The site addressed here, on an Lrp/AsnC family transcriptional regulator from a Candidatus Bathyarchaeota archaeon, poses a problem of mixed chemistry. Acidic and basic side chains lie close together on helices, loops and a strand, with few nonpolar groups among them. A binder must replace the water around these groups with suitable partners without crowding like charges together.

Target sequence: MLEHFLSFLCSNQQISRSEGNCLEAYILLNAEPGRIWEVAEATLKIEGVKKAHAVAGQFDAVVYVEFPKMEDLGKIIEKIQHLKGVRGTQTLIAIPPTIRK

Starting antibody Fv: VH: DVQLQESGPSLVKPSQTLSLTCSVTGDSISRNNWSWIRKFPGNRLEYMGYVYASGSTYYNPSLKSRISITRDTSKNQYYLDLNSVTTEDTATYYCANYDLDYWGQGTLVTVSA VL: DIVLTQSPATLSVTPGNSVSLSCRASQSVLKMLHWYQQKSHESPRLLIKAASQLASGIPSRFSGSGSGTDFTLSINSVETEDFGMYFCQQDFYKLDTFGGGTKLEIK

Computed backbone of the complex, before any changes:
Amino acid sequence: MLEHFLSFLCSNQQISRSEGNCLEAYILLNAEPGRIWEVAEATLKIEGVKKAHAVAGQFDAVVYVEFPKMEDLGKIIEKIQHLKGVRGTQTLIAIPPTIRK
Amino acid sequence: DVQLQESGPSLVKPSQTLSLTCSVTGDSISRNNWSWIRKFPGNRLEYMGYVYASGSTYYNPSLKSRISITRDTSKNQYYLDLNSVTTEDTATYYCANYDLDYWGQGTLVTVSA
Amino acid sequence: DIVLTQSPATLSVTPGNSVSLSCRASQSVLKMLHWYQQKSHESPRLLIKAASQLASGIPSRFSGSGSGTDFTLSINSVETEDFGMYFCQQDFYKLDTFGGGTKLEIK
């Protein structure tokens, strides 16, 4: 209950300025041919995933995640790696503060 | 068209290794991903594992200490080895592609003394 | 493991009538649920891919719907060739799993 409640708040960006920051990361992944779009869509069902794009280049998809604690990032990565068709992941952890205009 | 055909013994004794071959025509096994599935008496289907084009494998955790999936790209074949079989391994064994839209004919393997 | 529960286990139908078969997943598999037909002494045959996409060569009387955890295979105006076993299968997670099957038989 409490863990789910906190994850919901972070995933929906309901964490207030007074509570501090959600951490952010970009998870780059490679997928088996023919499953890139399905894998990208599938990541959106994982709590903490805010955006997913199929991309061109060295990687097949990029997934933007928000999470309250570093151990939550590990759980998100593990869930992505267990999706059928995921060949591997590489994670770029955003260094606070978020750059804004 | 991609075609798959299983071959191997139809009878295996308990404690032995069940070894099956899948011969693939119409595609190179090095360019695709391939699976083994079995169907028990009573119509229960079980996914056993697969091998990726890269050579990496994934095995059903219930079988992981006993199963091996290998391939020979020069013969365009891939293989199932299941160690230490019991009568509960009696099933029809299918090879198929990863997406399960091309299946072999299936081969019944009976495990009995 | 993702458990797929198919119901009913057996469905008796008079040819010409329509039927619906159910598959329920224990967790969301999005639309990564597929339907297969298996007749006696034959290999499984893909009917519906990704919940609703009719496979090549499959008659249009077959259709699929659903997303997440609840999926339906519909057969409009069942023909005598349609009798046999029907399985759902998910490939959202690395361990593919199959439903227990629905036997479609003549009433």

All structures and binding outcomes below come from computational prediction, and none is measured. Residues are numbered sequentially along each chain, not by an antibody scheme. Each round modifies the parent sequence, meaning the best design up to that point.

## Round 1: light-chain K94W

The light-chain K94W variant is predicted to engage the target less strongly than the parent sequence. Light-chain Lys94, in CDR-L3, hydrogen-bonds to the backbone of target Gln81, pairs backbone to backbone with target His82, and lies against His82 and Lys84. With tryptophan, no reliable binding pose emerges. A rigid indole probably cannot substitute for a flexible chain with an amine at its tip.

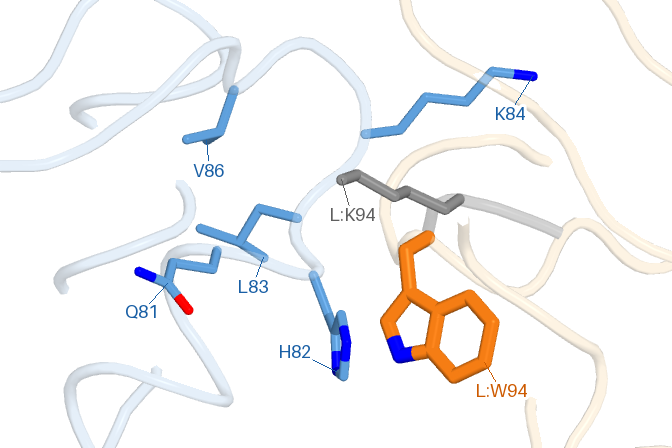
Light-chain K94W near target Gln81, His82 and Lys84, with the old side chain gray, the new one orange and target residues blue. Only one of the repeated predictions is pictured each time, with dashes for its possible hydrogen bonds; the discussion ignores those that don't recur across predictions.

## Round 2: light-chain L95S

With light-chain L95S in place, the binder is expected to underperform the parent sequence. Light-chain Leu95 has no persistent contact with the target, yet the serine variant cannot be placed with confidence. Direct contacts do not explain this, although the leucine may support the shape of CDR-L3.

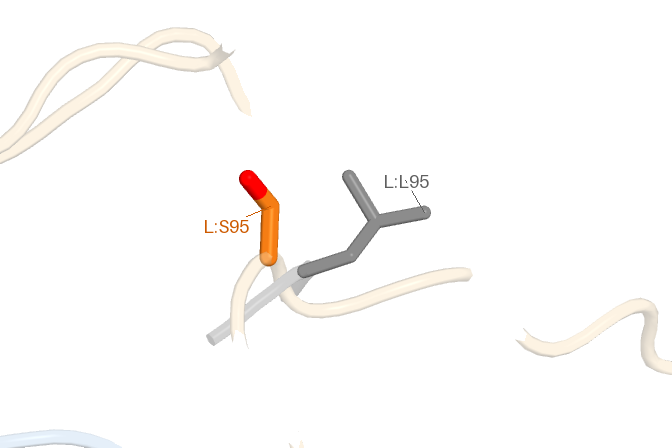
Light-chain L95S, with no target residue near enough to be drawn.

## Round 3: light-chain D91H

With light-chain D91H, the modelled complex seems more loosely bound. Light-chain Asp91, in CDR-L3, forms a salt bridge and a backbone hydrogen bond with target Arg35 and rests against target Lys84. The histidine variant has no well-defined pose. A larger, mostly neutral ring is presumably a poor replacement for a carboxylate between basic residues.

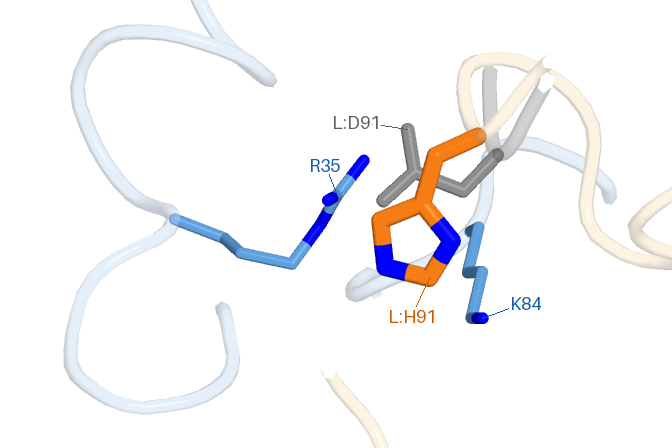
Light-chain D91H laid onto the earlier design's pose, with target Arg35 and Lys84.

## Round 4: light-chain F92Y

Light-chain F92Y pushes predicted binding upward. Like phenylalanine, the tyrosine at this CDR-L3 position covers target Ala42 and Leu83 and shares a backbone hydrogen bond with target Lys84. Nearby, packing against target His82 passes from light-chain Lys94 to light-chain Tyr93. The added hydroxyl has no evident partner, so the benefit may come from a small adjustment of the loop. The substitution is carried forward.

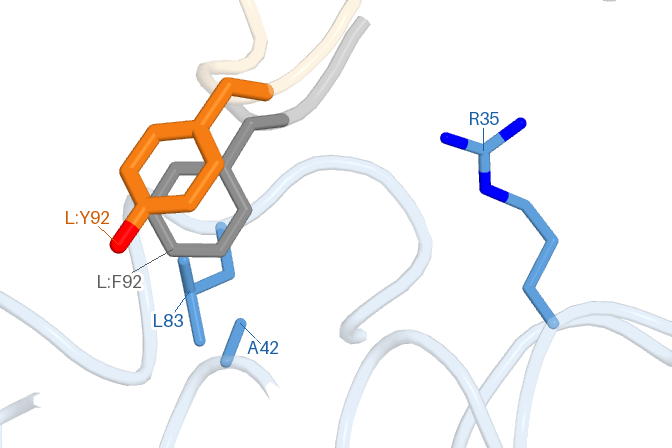
Light-chain F92Y with target Arg35, Ala42 and Leu83.

## Round 5: heavy-chain S54E

The heavy-chain S54E variant is computed to engage the target far more strongly than the parent sequence. Heavy-chain Ser54, in CDR-H2, makes no lasting contact, whereas glutamate lies along Arg87 on a target strand and forms a salt bridge with it. Heavy-chain Tyr52 now meets that arginine too. Added reach and complementary charge plausibly account for the gain, and S54E joins the parent sequence.

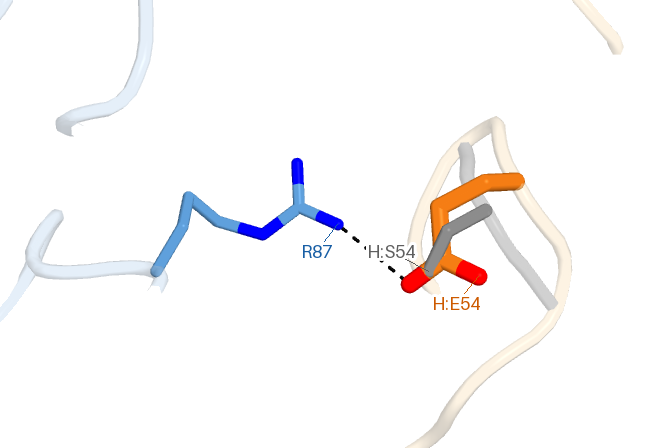
Heavy-chain S54E with target Arg87.

## Round 6: light-chain L30H

With light-chain L30H in place, the binder is predicted to fall far short of the parent sequence. Light-chain Leu30, in CDR-L1, sits against Glu41, Ala42 and Lys45 of a target helix. Histidine retains only Lys45, and light-chain Met32 loses touch with target Glu38. Leucine likely fits the alanine and the aliphatic stems of the charged residues better than a flat, polar ring does.

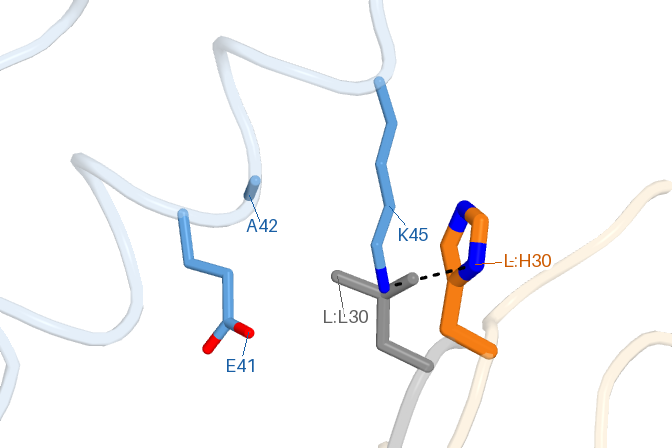
Light-chain L30H with target Glu41, Ala42 and Lys45.

## Round 7: heavy-chain Y50I

With heavy-chain Y50I, the predicted complex seems much more loosely bound. Heavy-chain Tyr50, in CDR-H2, only grazes target Lys84, and isoleucine makes no stable contact. The larger changes are in CDR-H3, where heavy-chain Tyr98 loses its hydrogen bond to the target Gly85 backbone and heavy-chain Asp99 loses a salt bridge with target Arg35. This suggests that the ring helps position other binding residues.

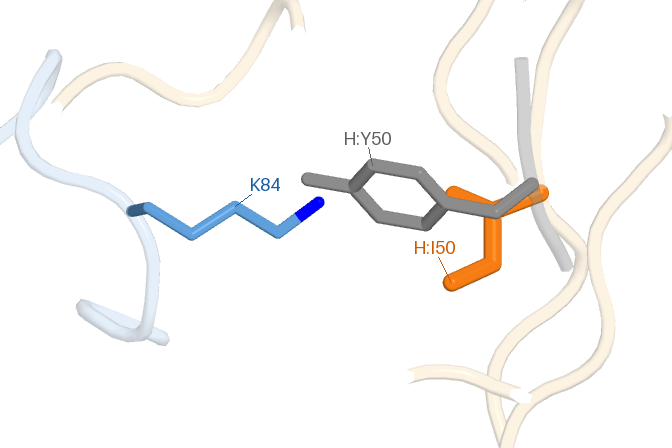
Heavy-chain Y50I with target Lys84.

## Round 8: heavy-chain Y98R

Heavy-chain Y98R drives predicted binding sharply downward. Heavy-chain Tyr98 nestles against target Glu32, Arg35 and Lys84 while hydrogen-bonding to the Gly85 backbone. The arginine variant yields no dependable pose. It probably suffers both from losing the ring and from bringing positive charge toward the target's arginine and lysine.

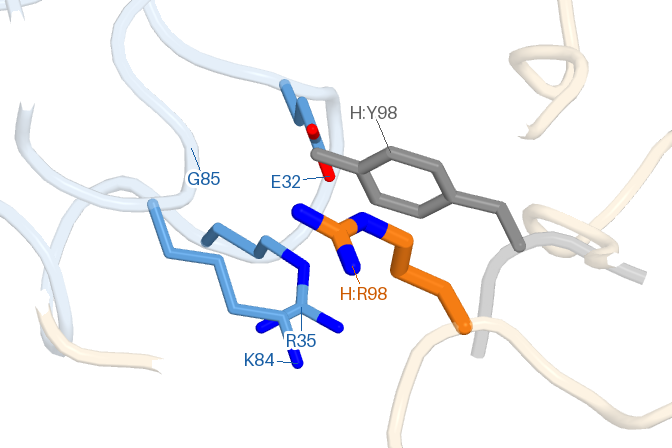
Heavy-chain Y98R with target Glu32, Arg35, Lys84 and Gly85.

## Round 9: light-chain Y92F

The light-chain Y92F variant is expected to engage the target much less strongly than the parent sequence. This reverses round 4, now with heavy-chain Glu54 present. Phenylalanine preserves the contacts with target Ala42, Leu83 and Lys84, but light-chain Lys94 loses a hydrogen bond to the target Val86 backbone. Tyrosine is thus preferred in both backgrounds, perhaps through an effect on the loop, though its own contacts do not show why.

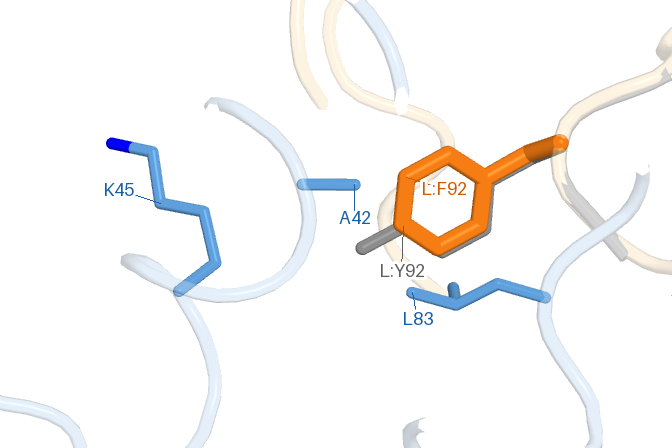
Light-chain Y92F with target Ala42, Lys45 and Leu83.

## Round 10: heavy-chain Y52N + light-chain Y93L

With heavy-chain Y52N + light-chain Y93L in place, the binder is predicted to outbind the parent sequence. Heavy-chain Tyr52 lies against target Glu32 and Arg87; asparagine gives up the arginine but stays against Glu32 and adds a hydrogen bond to it, as suits an amide facing a carboxylate. Light-chain Leu93 keeps the tyrosine's packing with target His82 and Leu83, and light-chain Lys94 gains a backbone hydrogen bond to target Lys84. Neither substitution is tested alone, so the credit cannot be divided. Both are retained.

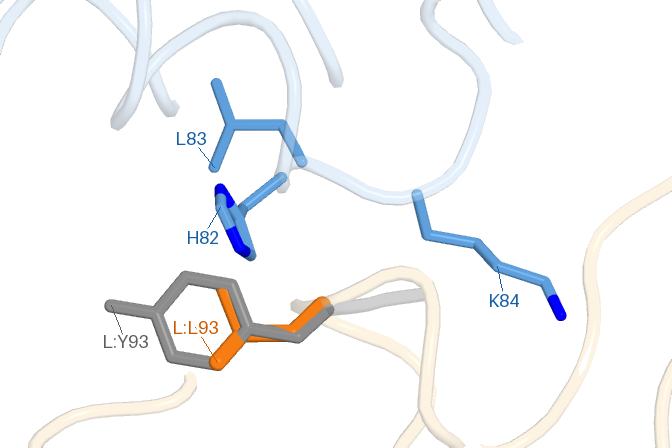
Light-chain Y93L with target His82, Leu83 and Lys84.

## Round 11: heavy-chain Y98R

With heavy-chain Y98R on the updated parent sequence, the modelled complex seems far more loosely bound. This time a pose is obtained, and of the tyrosine's partners the arginine keeps only target Lys84, placing like charges close together. Light-chain Asp91 gains a salt bridge with that lysine, but heavy-chain Asn52 leaves target Glu32 and heavy-chain Glu54 no longer packs against target Arg87. The pose is consistent with the repulsion proposed in round 8.

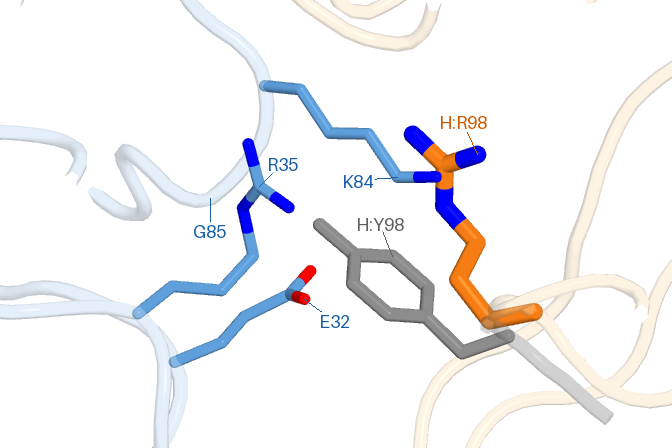
Heavy-chain Y98R with target Glu32, Arg35, Lys84 and Gly85.

## Round 12: heavy-chain Y98H

Heavy-chain Y98H moves predicted binding downward. Histidine merely brushes target Glu32, Arg35 and Lys84 and lacks the tyrosine's hydrogen bond to Gly85. Heavy-chain Asn52 and Glu54 lose the same contacts as in round 11. The smaller ring seems unable to fill the space, and its milder penalty than arginine's fits the absence of a full positive charge.

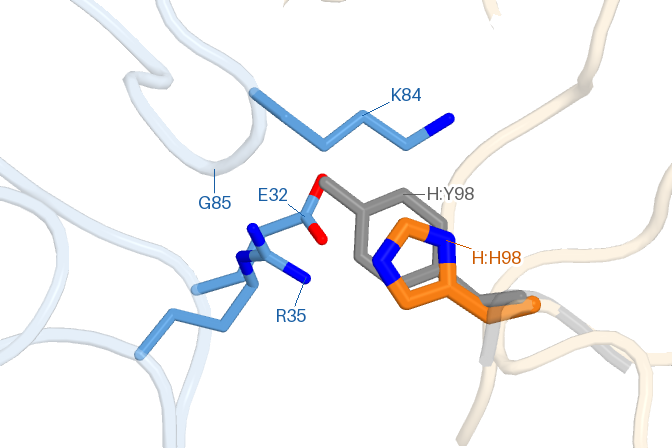
Heavy-chain Y98H with target Glu32, Arg35, Lys84 and Gly85.

## Round 13: heavy-chain N33H

The heavy-chain N33H variant is computed to engage the target far less strongly than the parent sequence. Heavy-chain Asn33, in CDR-H1, hydrogen-bonds to target Glu32, and histidine does so too while adding packing. However, packing is lost between heavy-chain Asn52 and Glu32 and between heavy-chain Glu54 and target Arg87, along with the backbone hydrogen bond from light-chain Lys94 to target Lys84. The bulkier ring may gain its contact by displacing others.

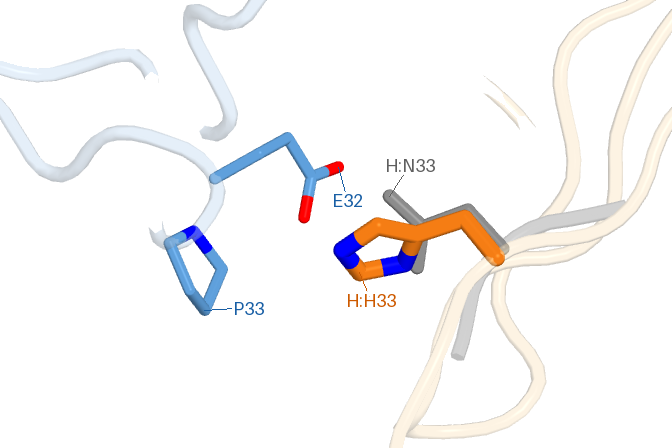
Heavy-chain N33H with target Glu32 and Pro33.

## Round 14: light-chain L93S + K94S

With light-chain L93S + K94S in place, the binder is expected to underperform the parent sequence by a wide margin. Light-chain Ser93 only skims target His82 and Lys84, where leucine lay against His82 and Leu83. Light-chain Ser94 keeps just the backbone pairing with His82, losing the lysine's packing and its hydrogen bonds to target Gln81, Lys84 and Val86.

The heavy chain also shifts: its Asn33 trades target Glu32 for the Pro33 backbone, its Tyr50 takes up Glu32, and its Glu54 and Tyr98 lose packing. The serines are probably too short to hold CDR-L3 against the target, although their separate effects are unknown.

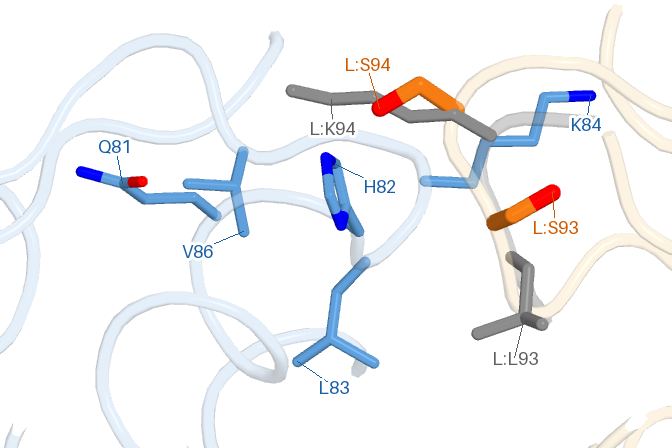
Light-chain L93S + K94S with target Gln81, His82, Leu83, Lys84 and Val86.

## Round 15: heavy-chain Y98F + light-chain L93D

With heavy-chain Y98F + light-chain L93D, the predicted complex seems more loosely bound. Heavy-chain Phe98 maintains the packing with target Glu32, Arg35 and Lys84 but has no hydroxyl for the Gly85 backbone. Light-chain Asp93 gives up leucine's fit against target His82 and Leu83, making only faint contact with His82 and Lys84. Light-chain Asp91 and Lys94 also loosen their hold on that lysine. Either substitution, or both, could be responsible.

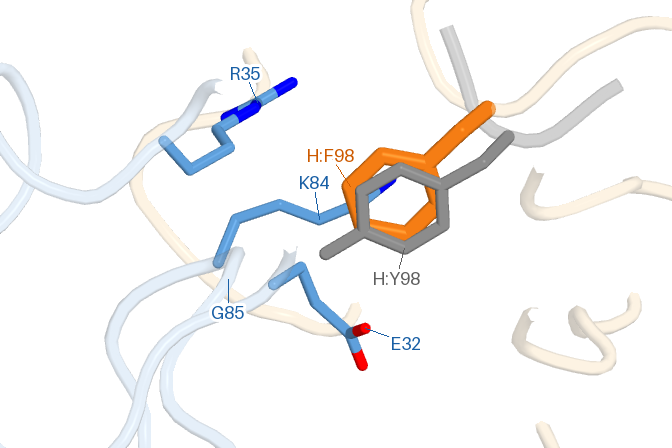
Heavy-chain Y98F with target Glu32, Arg35, Lys84 and Gly85.

## Round 16: heavy-chain N52E

Heavy-chain N52E leaves predicted binding about where it was. The asparagine's hydrogen bond and packing with target Glu32 give way to a close approach of like charges, and heavy-chain Glu54 loses packing against target Arg87. The contacts do not explain why this is tolerated, and they caution against crediting round 10 to the asparagine alone. The parent sequence is kept.

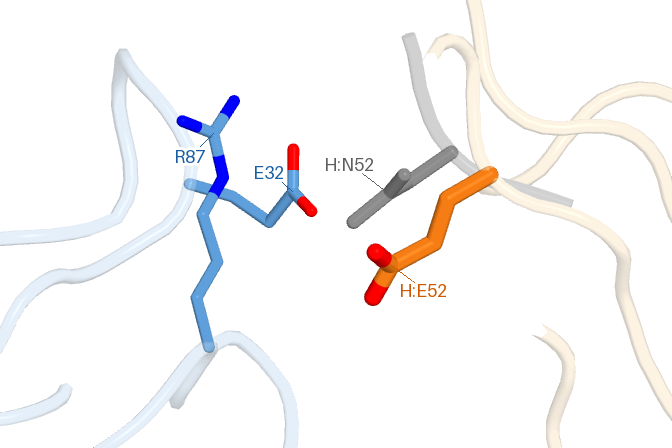
Heavy-chain N52E with target Glu32 and Arg87.

## The resulting design

The best design comes from round 10 and carries heavy-chain Y52N + S54E and light-chain F92Y + Y93L. It is predicted to bind far more strongly than the starting Fv, with a confidently modelled interface.

Final sequence: VH: DVQLQESGPSLVKPSQTLSLTCSVTGDSISRNNWSWIRKFPGNRLEYMGYVNAEGSTYYNPSLKSRISITRDTSKNQYYLDLNSVTTEDTATYYCANYDLDYWGQGTLVTVSA VL: DIVLTQSPATLSVTPGNSVSLSCRASQSVLKMLHWYQQKSHESPRLLIKAASQLASGIPSRFSGSGSGTDFTLSINSVETEDFGMYFCQQDYLKLDTFGGGTKLEIK

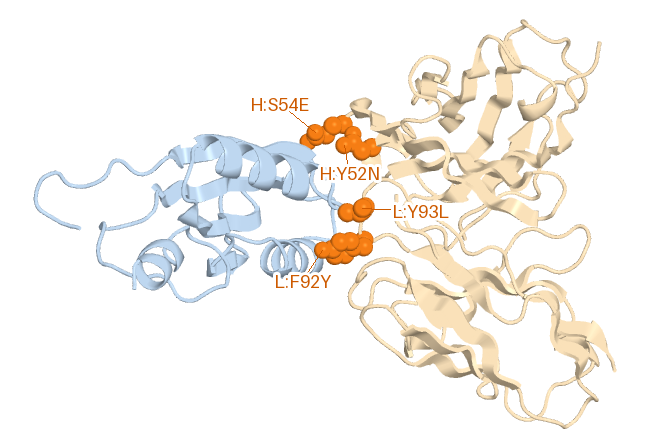
The whole final complex, with the target pale blue, the binder pale orange and side chains that differ from the start as orange spheres.

## What the predictions favor

The predictions favor carboxylates opposite the target's basic residues: heavy-chain Glu54 at Arg87, the largest modelled improvement, light-chain Asp91 and heavy-chain Asp99 at Arg35, and light-chain Asp96 at Lys84. Among these basic groups, heavy-chain position 98 does best as tyrosine, whose ring fills the space and whose hydroxyl reaches the target Gly85 backbone. Target Glu32 is served by a compact asparagine at heavy-chain position 33, while position 52 is more permissive.

Along the target stretch from Gln81 to Val86, the predictions favor tyrosine at light-chain position 92, a sizeable, largely nonpolar side chain at 93, and a long, hydrogen-bonding lysine at 94. The target helix around Ala42 suits the aliphatic light-chain Leu30.

The changes to avoid, on these predictions, are positive charge at heavy-chain position 98, histidine in place of the contact residues tested, tryptophan at light-chain position 94, and shortening light-chain positions 93 and 94 together. Heavy-chain Tyr50 and light-chain Leu95 are also best preserved, since replacing either lowers predicted binding despite little or no direct contact with the target.